Interviewer: How does a binder grip a small nonpolar patch surrounded by charged side chains? That is the problem at this site on the bacterial DNA protection during starvation protein 2.

The target sequence is: MAGHVNIGIPEKNRKEVCKLLQVILANEYVLYTKTLNFHWNVEDRQFHDFHEFFKDQYEMLFVIVDDVAERIRSLGTKSHGSLTEFAKSTTLKEKAVDGMDGIEMIAQLLKDHETVIHQLREDQDTAMELGDQGTNNFLISLIEKHEKTAWMLRSHLVK

The starting minibinder is: SRKITVEEVEKLYEKYIGFVEGEQREELEEKLEELKANPDLSKVELLILLPILRNVPGIEDKPELQEEYEEIRKAIRAQ

Structure prediction before any mutation:
Amino acid sequence: MAGHVNIGIPEKNRKEVCKLLQVILANEYVLYTKTLNFHWNVEDRQFHDFHEFFKDQYEMLFVIVDDVAERIRSLGTKSHGSLTEFAKSTTLKEKAVDGMDGIEMIAQLLKDHETVIHQLREDQDTAMELGDQGTNNFLISLIEKHEKTAWMLRSHLVK
Amino acid sequence: SRKITVEEVEKLYEKYIGFVEGEQREELEEKLEELKANPDLSKVELLILLPILRNVPGIEDKPELQEEYEEIRKAIRAQ
């Protein structure tokens, strides 16, 4: 019937997967917001390059945010959708941009993407253990996107 | 295999709270109260409560606490 989710994953397990996804959603939204902040506020000799690079990132992150929320919905749970809920669930930290140049912004985002990658790597195992191969595959795809972004960020940090 | 209780996660939180200050300390104290109120949290709920500890300022100088964190995390995952 409409409203009842019958997809071969027990309701108890779907609710547990959604608890993971709510934290992921919060982290993706905070990362999106931090990337917007840097896009808006960067002051650097390489302004145009950073401004455009951060734009490409937050556009990708916006799609990821929507995809995570819709996965929660497809498993039968209402997603979080308020800044208060995201702030309470996130494991990322925000800092003021005062005195931060483009390279420091890159370094901050790299650390955040790596934090998200570590969490996703653990969570995809948990989704598989709960019988949710769809969420496992989805989270693995997010790992790859974040790893690509992390490589691009890391390439700005000259050794 | 080792089974981790909610109380063991509470004790870990208390150790972290002992050196954290300001708004982050208040956040950890709020989560500790949730732990105390819910002695039957699931494996997933416990795993959700651990990553916030990983990012606290000052943890870099506390390798024994980092080891305890990892032992608890691994034990929860093995459940």
């Amino acid at each position: 019937m409409a409203g009842h989710v019958n997809i071969g994953i027990p309701e108890k397990n779907r609710k547990e997967v959604c608890k993971l996804l709510q934290v992921i959603l919060a982290n993706e939204y905070v990362l999106y917001t931090k990337t917007l902040n840097f896009h808006w506020n960067v002051e650097d000799r390489q302004f145009h390059d950073f401004h455009e690079f951060f734009k490409d990132q937050y556009e990708m992150l916006f799609v990821i945010v929507d995809d995570v929320a819709e996965r929660i919905r497809s498993l039968g749970t209402k997603s979080h959708g308020s800044l208060t809920e995201f702030a309470k669930s996130t494991t990322l930290k925000e800092k003021a941009v005062d005195g931060m140049d483009g390279i420091e912004m890159i370094a901050q985002l790299l650390k955040d993407h790596e934090t998200v990658i570590h969490q996703l790597r653990e969570d995809q195992d948990t989704a598989m253990e709960l019988g949710d191969q769809g969420t496992n595959n989805f989270l693995i795809s997010l790992i790859e996107k974040h790893e690509k972004t992390a490589w691009m960020l890391r390439s700005h940090l000259v050794k | 295999s080792r089974k981790i209780t909610v109380e063991e996660v509470e004790k870990l939180y208390e150790k972290y709270i002992g050196f954290v200050e300001g708004e982050q300390r208040e956040e950890l104290e709020e989560k500790l109260e949730e732990l105390k109120a819910n002695p039957d949290l699931s494996k997933v709920e416990l795993l959700i409560l651990l990553p916030i500890l990983r990012n606290v300022p000052g943890i870099e100088d506390k390798p024994e606490l980092q080891e305890e964190y990892e032992e608890i995390r691994k034990a929860i995952r093995a459940q």

Designer: The structures here are computed, and each effect comes from a prediction of the interface rather than a measurement. At the start, the binder's third helix lays Val44 against the target's Glu16 and Leu20, and Ile48 against its Lys19, Leu20 and Val23. Around them, salt bridges join binder Glu27 to target Lys93, binder Glu45 to target Lys19, binder Arg73 to target Glu122, and binder Lys43 and Arg77 to target Glu129. This is the first baseline, and only a step that improves on the baseline replaces it.

Interviewer: After R77Q, does binding go down?

Designer: No, it is predicted to stay level, so Arg77 remains. From helix 4, it pairs with the target's Glu129 and hydrogen-bonds to Thr126. The glutamine variant cannot be placed reliably, so contacts don't explain the tie.

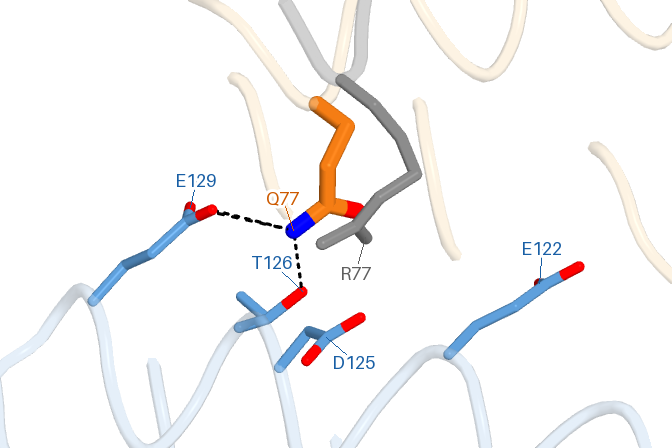
R77Q near target Glu122, Asp125, Thr126 and Glu129, with the old side chain gray, the new one orange and target residues blue. Here and below, any dashes link polar atoms that lie close in one sampled model; a bond that most other predictions lack is treated as absent in the text.

Interviewer: Should I48W and R54L go into affinity maturation?

Designer: No, they are predicted to undermine binding. On helix 3, Ile48 covers the nonpolar patch, while Arg54 grazes the target's His118 and Glu122. Tryptophan may be too bulky, but the new arrangement is uncertain and either edit could be responsible.

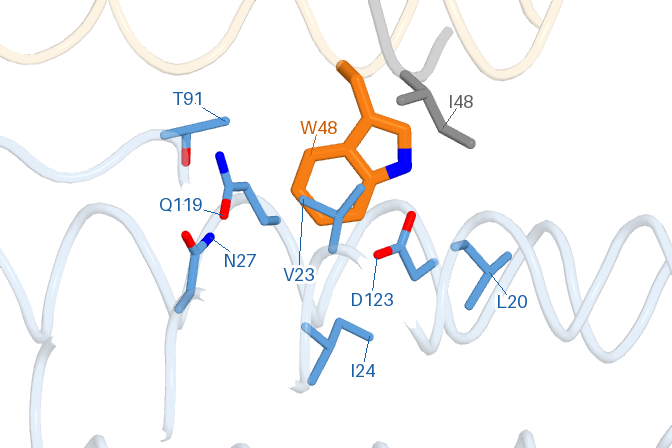
I48W near target Leu20, Val23, Ile24 and Gln119.

Interviewer: Would Q24E with P51R bind less well than the baseline?

Designer: No, it is predicted to bind far better, and both edits carry forward. In helix 2, Gln24 only brushes the target's Lys93, whereas Glu24 forms a salt bridge with it. In helix 3, Pro51 has no lasting contact, whereas Arg51 bridges to the target's Glu122 and Asp123. Matching charges probably helps, and removing proline may steady the helix, but the credit can't be divided.

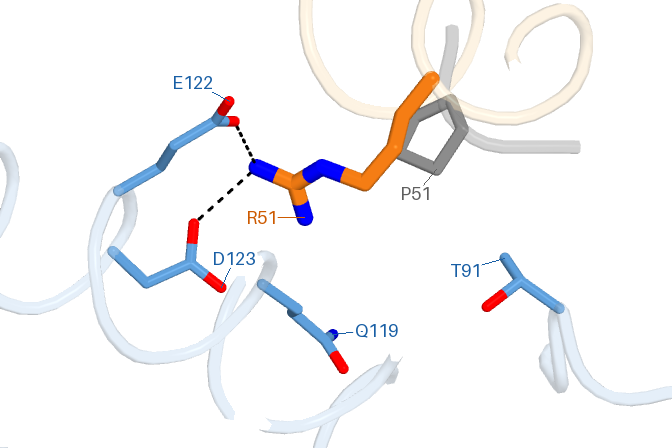
P51R near target Thr91, Gln119, Glu122 and Asp123.

Interviewer: What happens to binding with K31S and V44I?

Designer: It is expected to fall sharply. Lys31, in helix 2, skims the target's Lys88, and Val44 rests on the target's Glu16 and Leu20. Isoleucine's extra carbon might crowd that spot, though this double variant has no dependable placement.

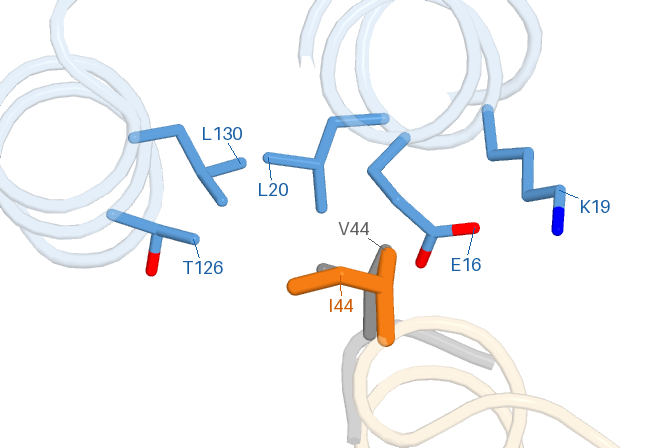
V44I near target Glu16, Lys19, Leu20 and Leu130.

Interviewer: With I52Y, is binding tightened or loosened?

Designer: Tightened, by the prediction, so Tyr52 joins the baseline. Ile52, on helix 3, hardly reaches the target's Thr91. Tyrosine lies against the target's Ser89 and Thr91 and hydrogen-bonds to the Ser89 backbone, so a ring with a polar tip seems to suit this edge. Elsewhere, binder Glu24 settles against target Lys93, binder Lys31 hydrogen-bonds to the backbone of target Lys88, and binder Arg54 pairs with target Glu122.

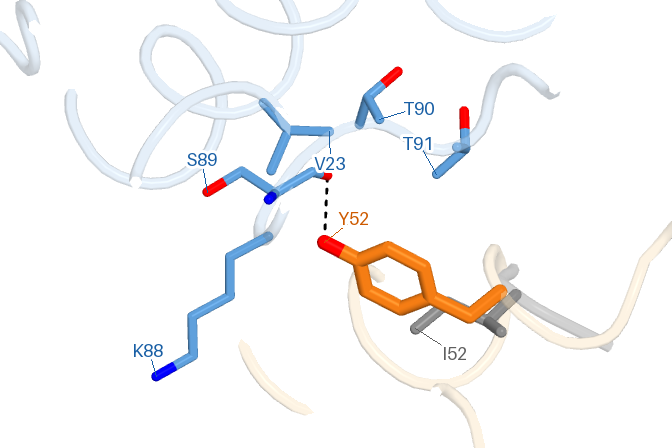
I52Y near target Val23, Lys88, Ser89 and Thr91.

Interviewer: After L41P and R77K, does binding drop?

Designer: No, predicted binding rises instead, and both edits are kept. Loop position 41 makes no sustained contact before or after. Lys77 preserves arginine's links to the target's Thr126 and Glu129 and adds a salt bridge to Asp125. The gain could come from that bridge, from proline stiffening the loop, or both.

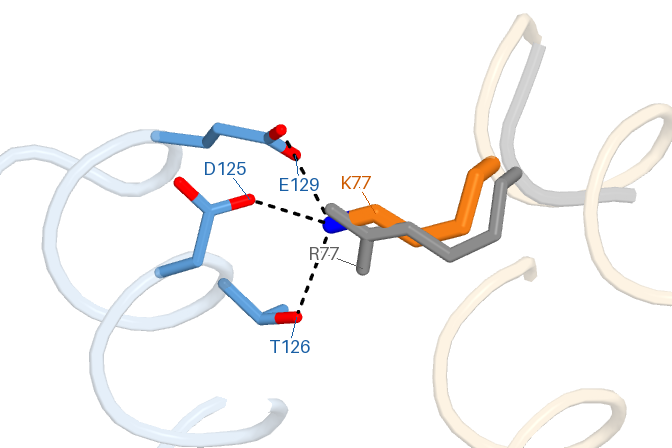
R77K near target Asp125, Thr126 and Glu129.

Interviewer: Should S42P and L47F be taken forward?

Designer: No, they badly undermine modelled binding. Ser42, in the loop before helix 3, hydrogen-bonds to the target's Glu16. Proline has no donor to offer and merely grazes Glu16 and Lys19. Binder position 47 only brushes target Thr126 with either side chain. Binder Glu34 also loses its bridge to target Lys88, and Lys77 its bond to target Thr126, suggesting a wider disturbance.

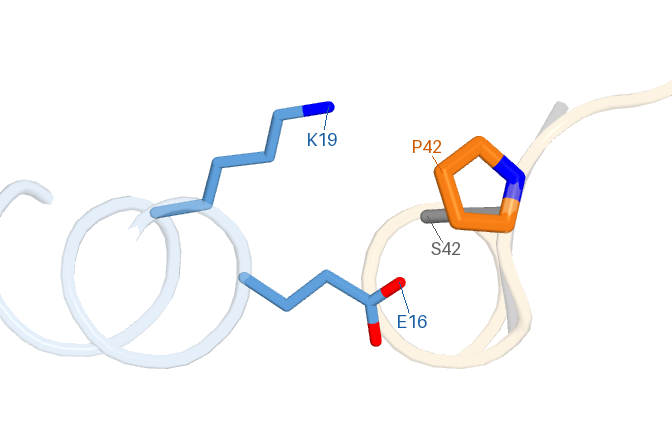
S42P near target Glu16 and Lys19.

Interviewer: Would V44L with R51T bind less well than the baseline?

Designer: Yes, far less well, in the prediction. Leucine enlarges the side chain facing the target's Glu16 and Leu20. Threonine removes an arginine that lies along the target's Thr91 and Gln119 and pairs with Glu122 and Asp123. Either could hurt, and how this variant sits is unclear.

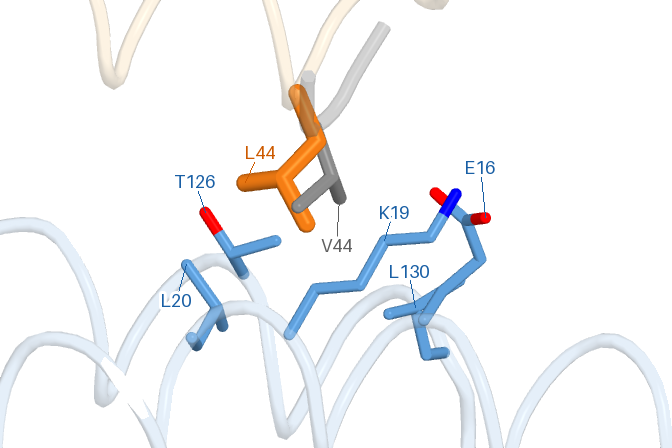
V44L near target Glu16, Leu20, Thr126 and Leu130.

Interviewer: What happens with V44H alone?

Designer: Predicted binding falls steeply. Histidine lies against the target's Thr126 in place of valine's partners, Glu16 and Leu20. The binder's Lys77 also loses its links to target Asp125, Thr126 and Glu129. The larger, more polar ring probably fits poorly and unsettles the neighboring contacts.

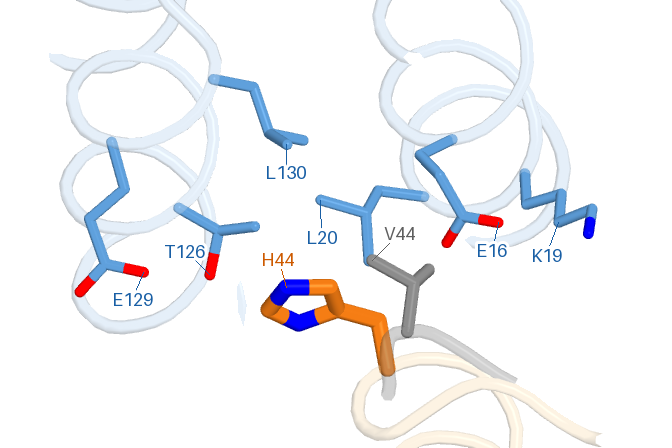
V44H near target Glu16, Leu20, Thr126 and Glu129.

Interviewer: With I48V and Y52V, is binding tightened or loosened?

Designer: Greatly loosened, as modelled. Val48 still meets the target's Val23 but gives up Lys19 and Leu20. Val52 loses tyrosine's hold on the target's Ser89 and scarcely reaches Thr91. Both side chains look too short, though their costs can't be separated.

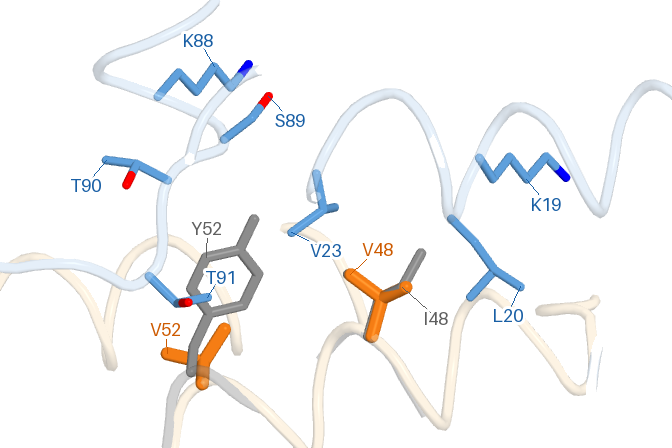
I48V and Y52V near target Lys19, Leu20, Val23, Ser89 and Thr91.

Interviewer: After I48S and D61N, does binding go down?

Designer: Yes, the predicted loss is large. Small, polar Ser48 keeps none of isoleucine's contact with the target's Lys19, Leu20 and Val23. Loop position 61 has no stable partner either way, so lost nonpolar packing is the likelier cause.

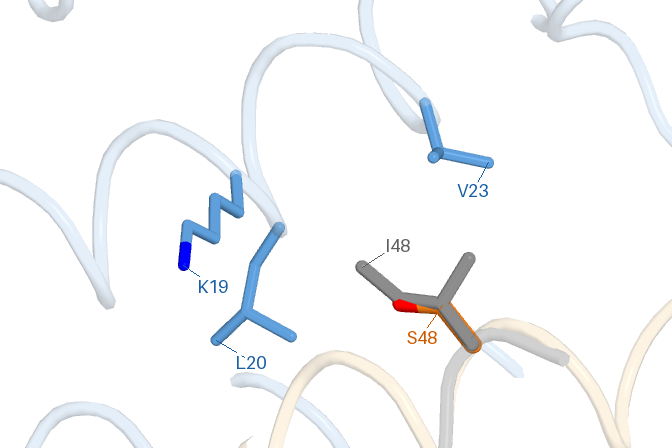
I48S near target Lys19, Leu20 and Val23.

Interviewer: Should E24Y and R54K go into affinity maturation?

Designer: They are optional. Predicted binding is about the same, and the baseline stays. Tyr24 leans on the target's Lys93 as glutamate does, and Lys54 keeps arginine's salt bridge to the target's Glu122. Each seems to do its predecessor's job.

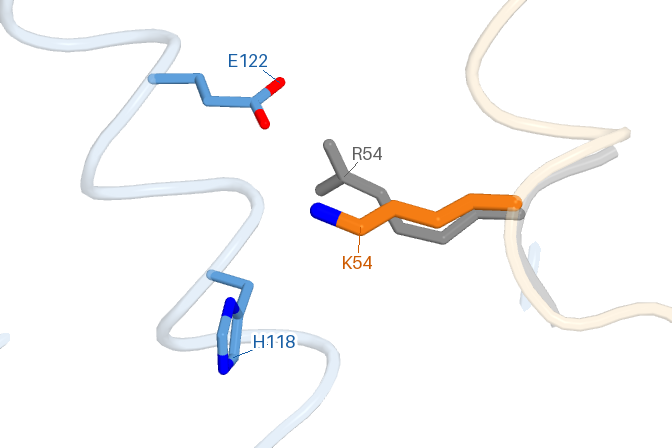
R54K near target His118 and Glu122.

Interviewer: Would V44T with I48T bind less well?

Designer: Yes, it is expected to bind much less well. Thr44 stays on the target's Leu20 and now hydrogen-bonds to Glu16, but Thr48 retains only a glancing touch on the target's Val23. The new bond apparently cannot repay the cost of lost packing and added polarity over a greasy patch.

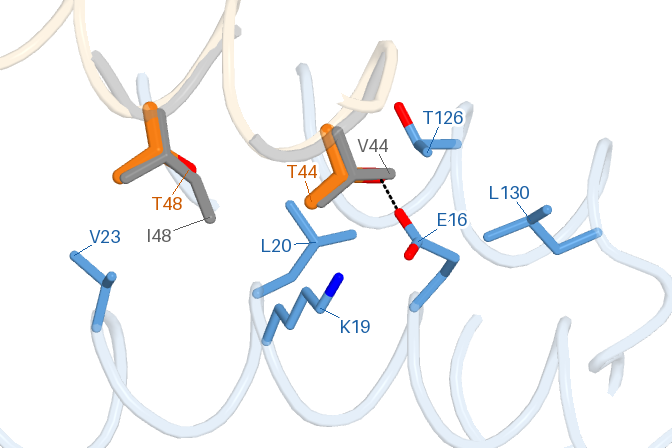
V44T and I48T near target Glu16, Lys19, Leu20 and Val23.

Interviewer: What happens with E45K and R54H?

Designer: Computed binding drops a long way. Glu45, on helix 3, lies against the target's Lys19 and pairs with its charge. Lys45, plausibly repelled, just brushes the target's Glu16. His54, shorter than arginine and mostly neutral, loses the bridge to the target's Glu122. Both losses may matter.

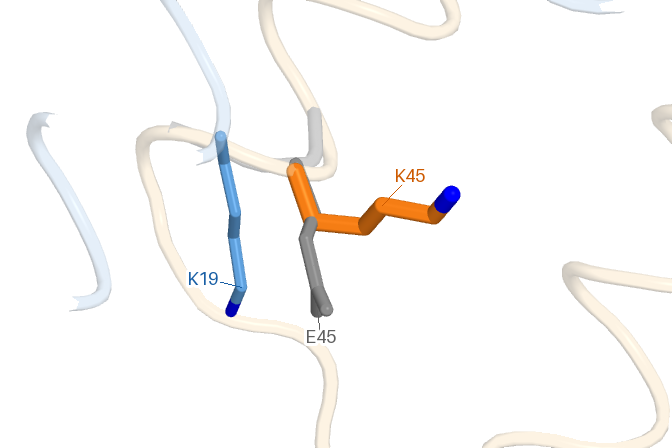
E45K near target Lys19.

Interviewer: Do K31S and S42N tighten binding or loosen it?

Designer: They loosen it greatly, by the prediction. Ser31 loses lysine's hydrogen bond to the backbone of target Lys88, presumably for lack of reach, while Asn42 keeps serine's bond to target Glu16. Binder Arg73 gains a bridge to target Glu122, but binder Glu45 stops resting against target Lys19. K31S is suspect, having appeared in an earlier loss, but neither step isolates it.

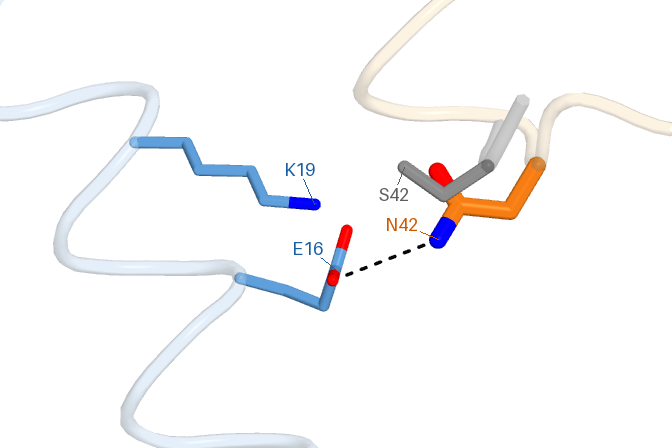
S42N near target Glu16 and Lys19.

Interviewer: After Y52L, does binding fall?

Designer: Yes, it is predicted to fall heavily. Leucine keeps contact with the target's Thr91 but loses both the packing and the backbone hydrogen bond at Ser89. As with isoleucine and valine, a purely aliphatic side chain seems insufficient here.

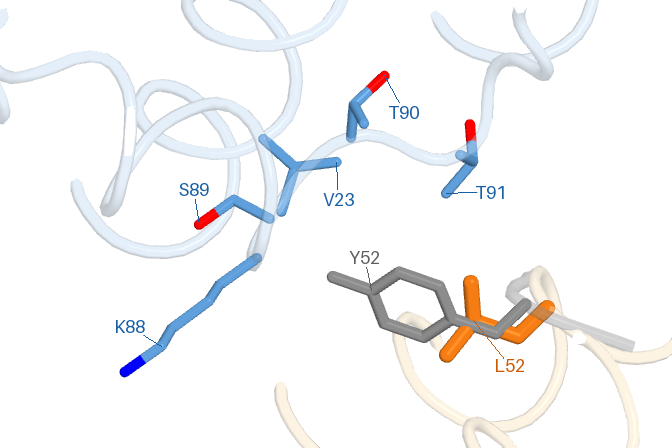
Y52L near target Val23, Lys88, Ser89 and Thr91.

Interviewer: Should S42Q be taken forward?

Designer: No, it is expected to weaken binding. Serine's hydrogen bond to the target's Glu16 gives way to faint contact with Lys12 and Glu16. Glutamine can donate such a bond, but is probably too long to position it from this loop.

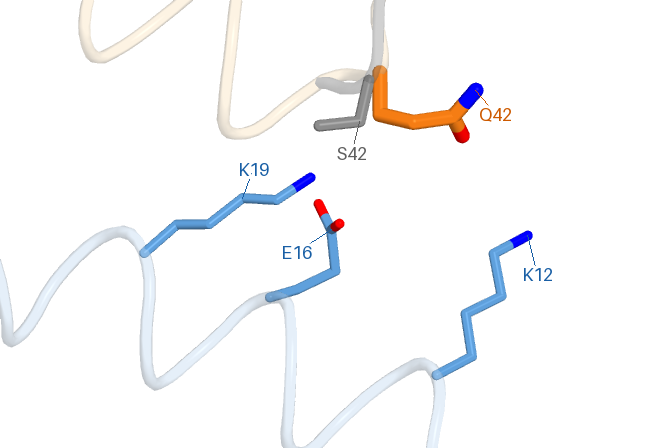
S42Q near target Lys12, Glu16 and Lys19.

Interviewer: Which design comes out best?

Designer: The one carrying Q24E, L41P, P51R, I52Y and R77K. It is predicted to bind far better than the start, with a confidently modelled interface.

Its sequence is: SRKITVEEVEKLYEKYIGFVEGEEREELEEKLEELKANPDPSKVELLILLRYLRNVPGIEDKPELQEEYEEIRKAIKAQ

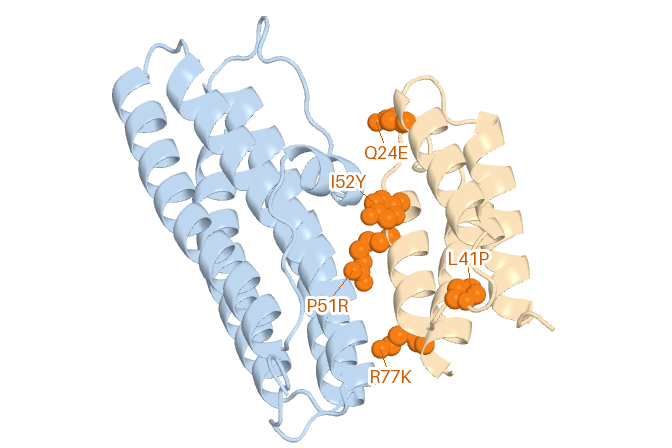
The final complex, with the target pale blue, the binder pale orange and side chains that differ from the start as orange spheres.

Interviewer: So what does this target want from a binder?

Designer: The predictions favor a helix with closely fitted nonpolar side chains, Val44 and Ile48, over the target's Leu20 and Val23 patch. They also favor Tyr52 reaching the backbone of target Ser89, and a short donor, Ser42, beside target Glu16.

Around that center, they favor complementary charges. The binder's Arg51 and an arginine or lysine at 54 face the target's acidic Glu122 and Asp123 region, while its Lys43 and Lys77 face the region of target Asp125 and Glu129. The binder's Glu27, Glu34 and Glu45 meet the target's Lys93, Lys88 and Lys19 respectively, and its long Lys31 reaches the Lys88 backbone.

Single edits argue against histidine at binder position 44, leucine or isoleucine at 52, and glutamine at 42. Paired edits suggest, less certainly, avoiding changes of size or polarity at 44 and 48, proline or asparagine at 42, a short side chain at 31, and broken charge pairs at 45, 51 and 54.